A phenylalanine on a glutamate-rich helix is the most distinctive residue of this site on a type II toxin-antitoxin HicB family antitoxin from Segatella. The site extends across nearby strands and loops, and the binder was an antibody Fv. All structures and binding outcomes here were computed, and none was measured.

The target sequence was: MMEKIIVDVAWCDRNYGGSLGSNVPGAVVFTAPTLEALQKEAKESLEFHIEGLMENGEDVPEWLKNGDYEFEYNIIR

The starting design was: VH: EVQLVQSGAEVKKPGESLKISCKGSGYTFTRSEIGWVRQMPGKGLEWMGIINIYRSATRYSPSFQGQVTISADKSITTAYLQWSSLKASDTAMYYCARGRYPNSPSFMGLWGQGTLVTVSS VL: DIVMTQTPLSSPVTLGQPASISCRSSQSLLLIGDHYLLSWLQQRPGQPPRLLIYEASNRASGVPDRFSGSGAGTDFTLKISRVEAEDVGVYYCMQYLYAPNTFGGGTKVEIK

Numbering runs sequentially along each chain. Binder residues are marked VH or VL, and unmarked residues belong to the target. Initially, VH faced Phe48 and the helix glutamates, while VL covered the strands around Val29 and the loop around Cys12.

The first variant combined VH R31G with VL Q27Y/Y98E. VH Arg31 had rested on Phe48 and paired with Glu51, VL Gln27 had grazed Asp13, and VL Tyr98 had lain against Arg14 while hydrogen-bonding to the Cys12 backbone. When the binder carried these swaps, its predicted affinity fell. No reliable pose emerged, and losing the arginine's bulk and charge was one plausible cause.

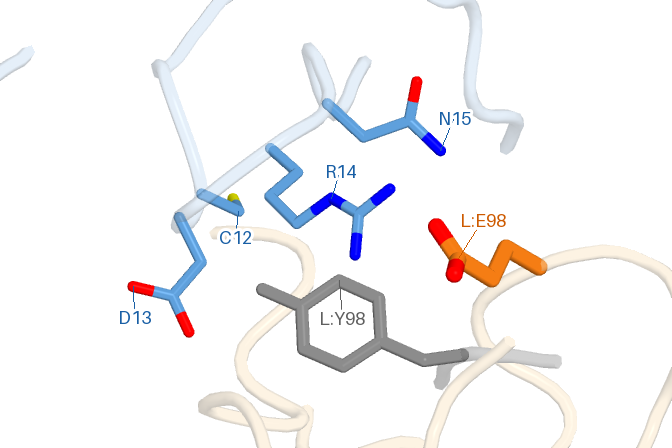
VL Y98E is shown near Cys12 and Arg14, with the old side chain gray, the new one orange and target residues blue. Each close-up shows one of several predicted models, with close polar atoms joined by dashes; a bond that most other predictions lack is treated as absent in the text.

In VL L30Q/L31N/H35K, the original residues had respectively brushed Cys12, covered Gly17 and Val29, and leaned on Val29. Once the swaps were made, the binder was predicted to bind more loosely. Its placement became uncertain, perhaps because asparagine and lysine made poor partners for the nonpolar Val29.

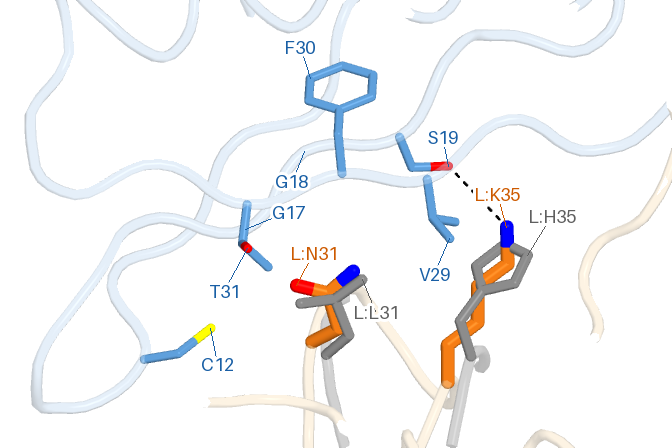
VL L31N/H35K is shown with Gly17 and Val29.

VH N103H replaced an asparagine that touched Gly52 and Leu53 and hydrogen-bonded to Glu58. With it applied, predicted binding was maintained. Histidine kept the packing without the hydrogen bond, suggesting that this bond contributed little.

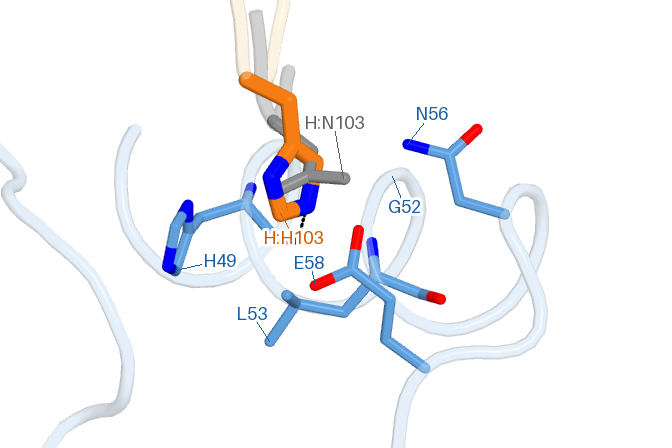
VH N103H is shown with Gly52, Leu53 and Glu58.

VH R55P/R100N came with VL I32Y. Both arginines had formed salt bridges to Glu41, VH Arg55 also reached Glu44, and VL Ile32 had nestled among Asp8, Val9, Ala10, Gly18 and Ile76. This variant ended up binding worse in the model. It found no dependable pose; lost charge pairing and crowding by the tyrosine were both possible causes.

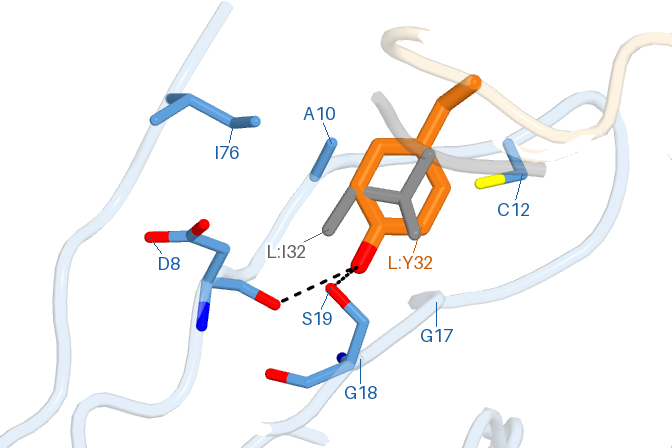
VL I32Y is shown with Asp8, Ala10, Gly18 and Ile76.

VL H35Y exchanged the histidine lying against Val29. Introducing it kept the predicted affinity about level. Tyrosine made the same contact, so either ring seemed adequate in this setting.

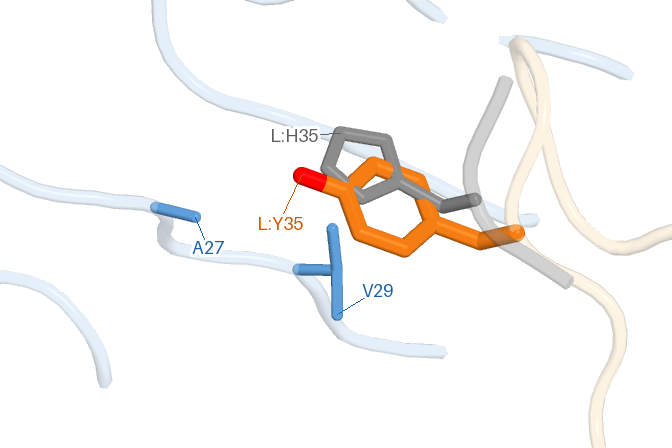
VL H35Y is shown with Ala27 and Val29.

VH Y101F and VL L31Q altered a tyrosine that skimmed Glu55 and the leucine over Gly17 and Val29. When the binder carried both, its computed affinity fell. No pose could be trusted, and suspicion again fell on placing a polar amide against Val29.

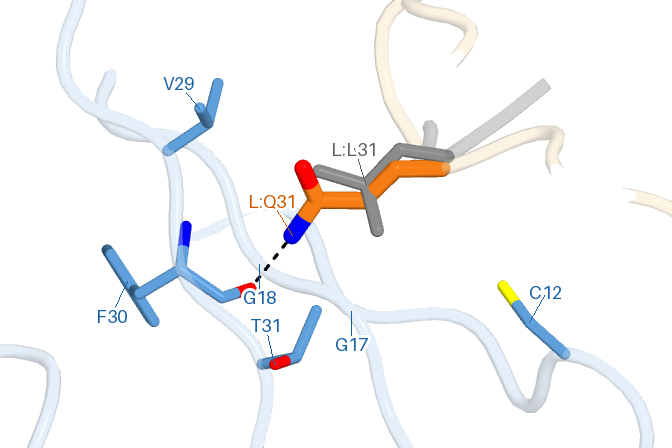
VL L31Q is shown with Gly17 and Val29.

VH R31W/Y54K/Y101I changed two residues resting on Phe48, the first also paired with Glu51, and a third that skimmed Glu55. The binder ended up with about the same predicted affinity, so the starting sequence remained the working design. VH Trp31 spread over Glu47, Phe48 and Glu51, VH Lys54 found no lasting partner, and VH Ile101 grazed Phe48. The broad tryptophan may have offset the lost contacts.

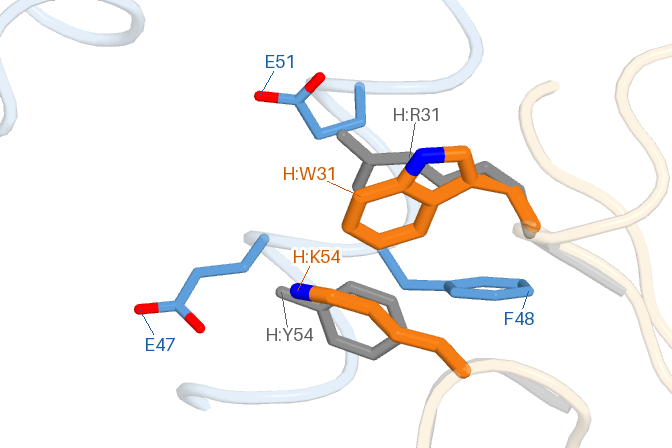
VH R31W/Y54K is shown with Glu47, Phe48 and Glu51, the old binder overlaid on the new pose.

VH P105V replaced a CDR-H3 proline that had no persistent target contact. Once it was made, the binder was predicted to bind more tightly, and this became the working design. The valine also lacked a steady contact, while the pose shifted and VH Asn103 left Gly52. Contacts did not explain the gain, although removing proline's backbone constraint may have let the loop resettle.

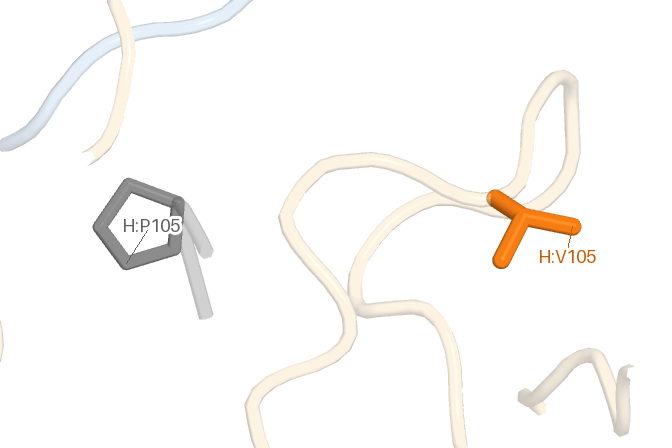
VH P105V is shown with the old binder overlaid on the new pose and no target residue close enough to draw.

VH P102I changed another proline in that loop, one only just touching Phe48. With it applied, predicted binding was sharply reduced. The complex had no convincing pose, possibly because the loop needed this proline's shape or could not accommodate a branched side chain.

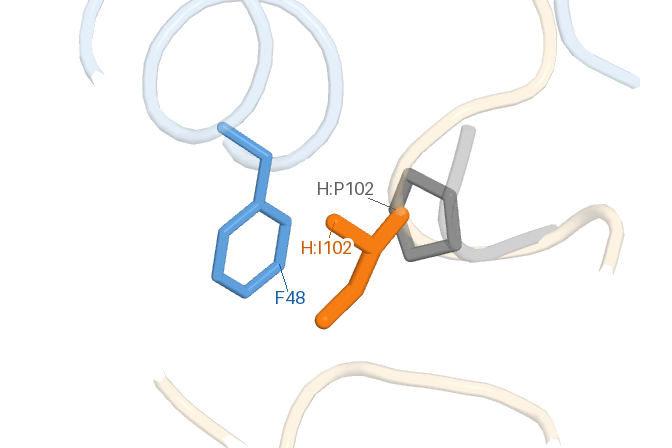
VH P102I is shown with Phe48.

VL I32V/G33N/Y98Q altered the isoleucine spanning Asp8 to Ala10, Gly17, Gly18 and Ile76, a glycine without stable contacts, and the tyrosine at Cys12 and Arg14. This variant ended up binding better in the model and was carried forward. VL Val32 sat on Asp8, Ala10, Gly18 and Ser19, VL Asn33 hydrogen-bonded to Asp8, and VL Gln98 preserved the tyrosine's contacts. In the shifted pose, VL Asp1 paired with Arg14 and VH Asn103 met Gly52 and Leu53. The added polar contacts probably helped, although no swap was isolated.

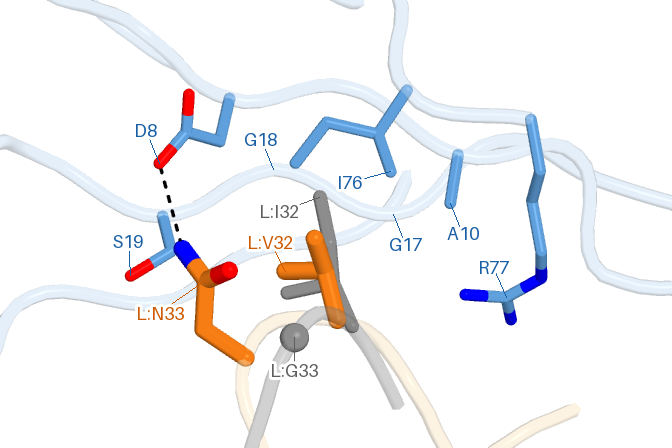
VL I32V/G33N is shown with Asp8, Ala10, Gly18 and Ser19.

VL Q27Y replaced a glutamine that now rested on Asp13. Introducing it left the predicted affinity much the same, and it was not retained. Tyrosine also lay against Asp13, apparently gaining nothing from its ring.

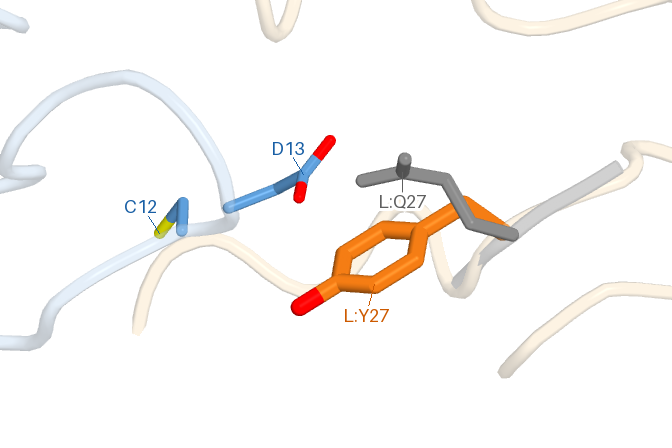
VL Q27Y is shown with Cys12 and Asp13.

VH P102G and VL N33G removed the proline then lying on Phe48 and the asparagine bonded to Asp8. When the binder carried both glycines, its expected affinity fell. VH Gly102 made a backbone-to-backbone hydrogen bond with Val29, but VL Gly33 merely brushed Ile76. VH Asn103 also lost its packing, and VL Leu97 its backbone bond to Asn15. Looser loops and the missing Asp8 bond may both have mattered.

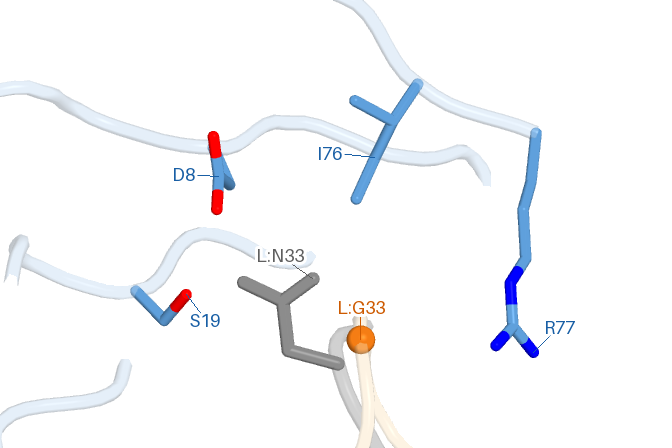
VL N33G is shown with Asp8, Ser19 and Ile76.

VH G109D, at a glycine with no regular target contact, was combined with VL H35Y, at the histidine on Val29. Once both were in place, the binder was predicted to bind more tightly and became the working design. VH Asp109 made no steady contact, whereas VL Tyr35 covered Ser19, Ala27 and Val29. VH Ser104 bonded to the Val29 backbone, VH Val105 leaned on Val29, and VL Asn33 bonded to Ser19, while VH Pro102 and VH Asn103 lost their packing. Since the tyrosine alone had been neutral earlier, the gain may have depended on the aspartate or the intervening swaps.

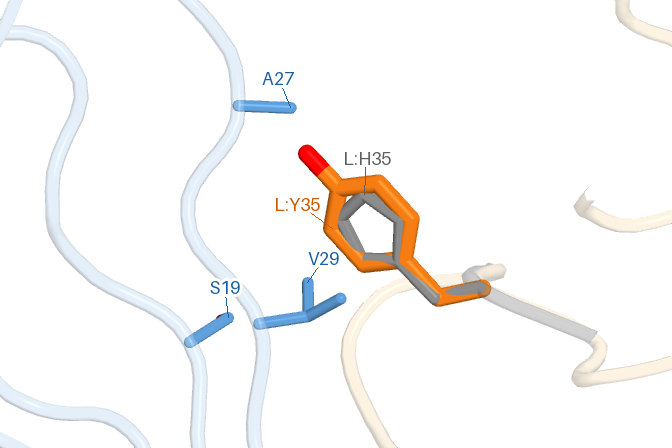
VL H35Y is shown with Ser19, Ala27 and Val29.

VH E33W/P102G changed two residues then lacking stable target contacts. With the pair applied, predicted binding was reduced. VH Trp33 found no partner, VH Gly102 grazed Glu41, Ser45 and Phe48, and VH Tyr101 settled on Phe48, but VH Ser104 and VH Val105 both released Val29. This again suggested that the proline held CDR-H3 in a useful shape.

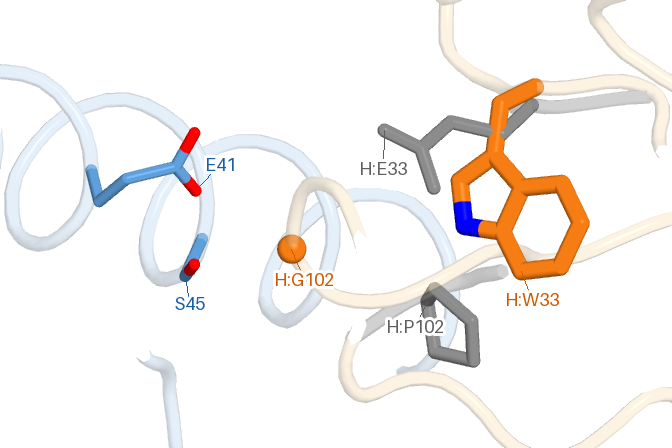
VH E33W/P102G is shown with Glu41 and Ser45, the old binder overlaid on the new pose.

VH R55K/S104D exchanged the arginine paired with Glu41 and Glu44 and the serine bonded to the Val29 backbone. The binder ended up with weaker predicted binding. Lysine preserved both salt bridges, but aspartate made no lasting contact; VH Tyr54 left Glu44 and VH Pro102 regained Phe48. The lost serine bond was a likely cause, though the lysine could not be excluded.

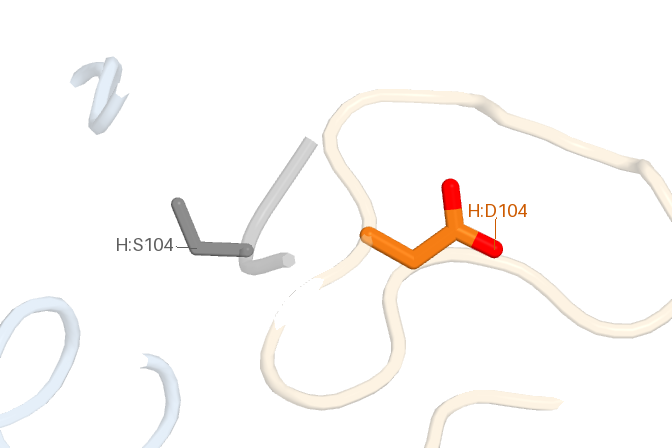
VH S104D is shown with the old binder overlaid on the new pose and no target residue within drawing range.

VH S106G removed a CDR-H3 side chain with no consistent target partner. Introducing it kept the computed affinity about level, and the working design stood. VH Pro102 met Phe48 and VH Asn103 met Gly52 as VH Ser104 lost its Val29 bond, perhaps an even trade.

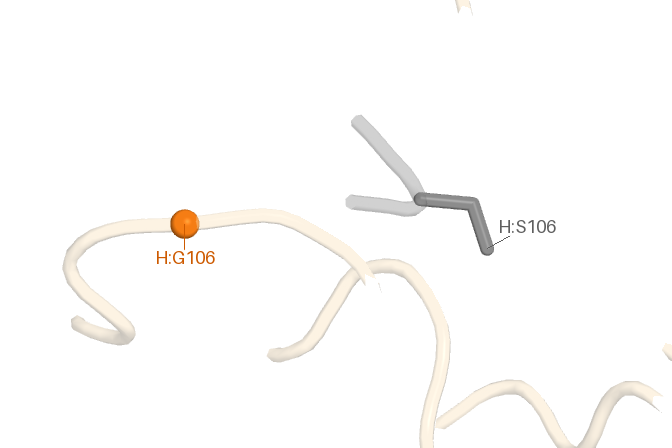
VH S106G is shown with the old binder overlaid on the new pose and no target residue near enough to appear.

VL L31T/Y35E replaced two residues covering Val29. The leucine had also touched Gly17 and made a backbone hydrogen bond to Arg77, while the tyrosine reached Ser19 and Ala27. When the binder carried these swaps, its predicted affinity fell steeply. No credible pose remained, probably because a short polar side chain and a carboxylate could not cover this largely nonpolar patch.

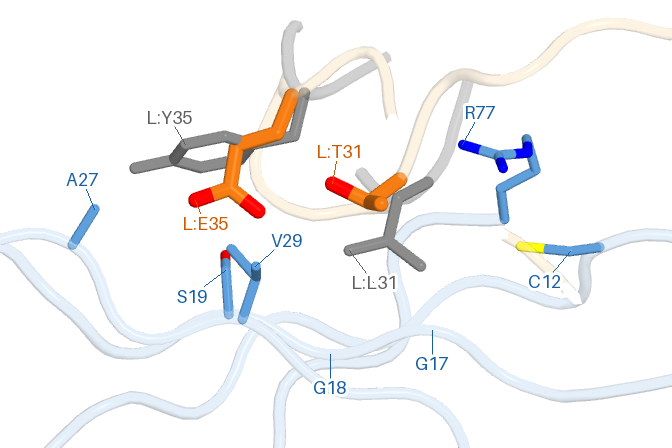
VL L31T/Y35E is shown with Gly17, Ser19, Ala27 and Val29, the variant overlaid on the earlier pose.

VH R31S was paired with VL L97F. The arginine had rested on Phe48 and formed salt bridges with Glu51 and Glu55, while the leucine touched Cys12 and made a backbone bond to Asn15. Once both were swapped, the binder was predicted to bind far more loosely. VL Phe97 kept only the Cys12 contact, and VH Ser31 scarcely reached Phe48. The links from VH Ser104 to Val29, VL Asp1 to Arg14 and VL Leu30 to Arg77 also disappeared. Serine seemed too small for a position where tryptophan had been tolerated, although the phenylalanine may have shared the blame.

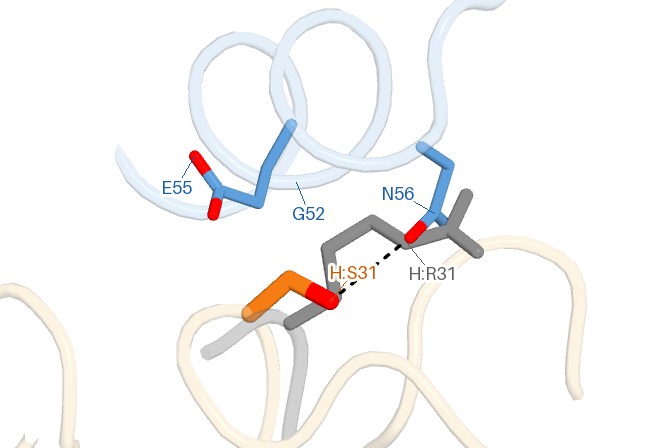
VH R31S is shown with Gly52, Glu55 and Asn56, the old binder overlaid on the new pose.

The best design overall carried VH P105V/G109D and VL I32V/G33N/H35Y/Y98Q. It was predicted to bind far better than the start, and its interface was modelled with confidence.

Its sequence was: VH: EVQLVQSGAEVKKPGESLKISCKGSGYTFTRSEIGWVRQMPGKGLEWMGIINIYRSATRYSPSFQGQVTISADKSITTAYLQWSSLKASDTAMYYCARGRYPNSVSFMDLWGQGTLVTVSS VL: DIVMTQTPLSSPVTLGQPASISCRSSQSLLLVNDYYLLSWLQQRPGQPPRLLIYEASNRASGVPDRFSGSGAGTDFTLKISRVEAEDVGVYYCMQYLQAPNTFGGGTKVEIK

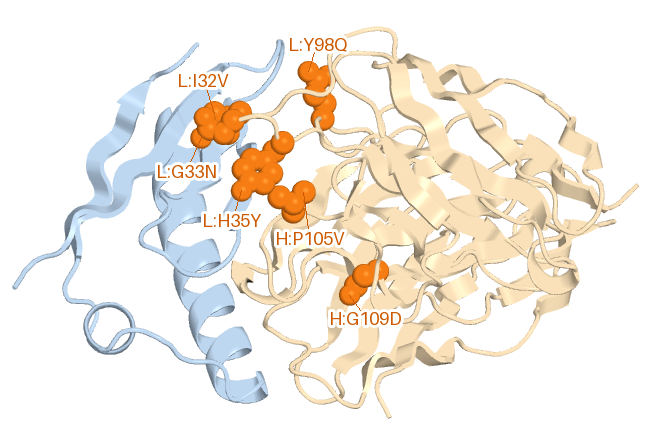
The final complex is shown with the target pale blue, the binder pale orange and the side chains changed from the start as orange spheres.

On the target's helix, the predictions favored long, positively charged side chains: VH Arg55 and VH Arg100 against Glu41 and Glu44, and VH Arg31 against Glu51 and Glu55, sharing Phe48 with VH Tyr54. On the strands, they favored nonpolar or aromatic cover for Val29 from VL Leu31, VL Tyr35 and VH Val105, with a compact VL Val32 beside Ala10 and Gly18. Neutral hydrogen-bonding residues completed the interface: VL Asn33 at Asp8 and Ser19, VH Ser104 at the Val29 backbone, and VL Gln98 at the Cys12 backbone, next to VL Leu97. The predictions also favored keeping VH Pro102, apparently for loop shape. Judging from combined swaps, the changes to avoid were small residues at VH 31, polar ones at VL 31, charged ones at VL 35, a bulky ring at VL 32, and loss of the positive charges facing the helix.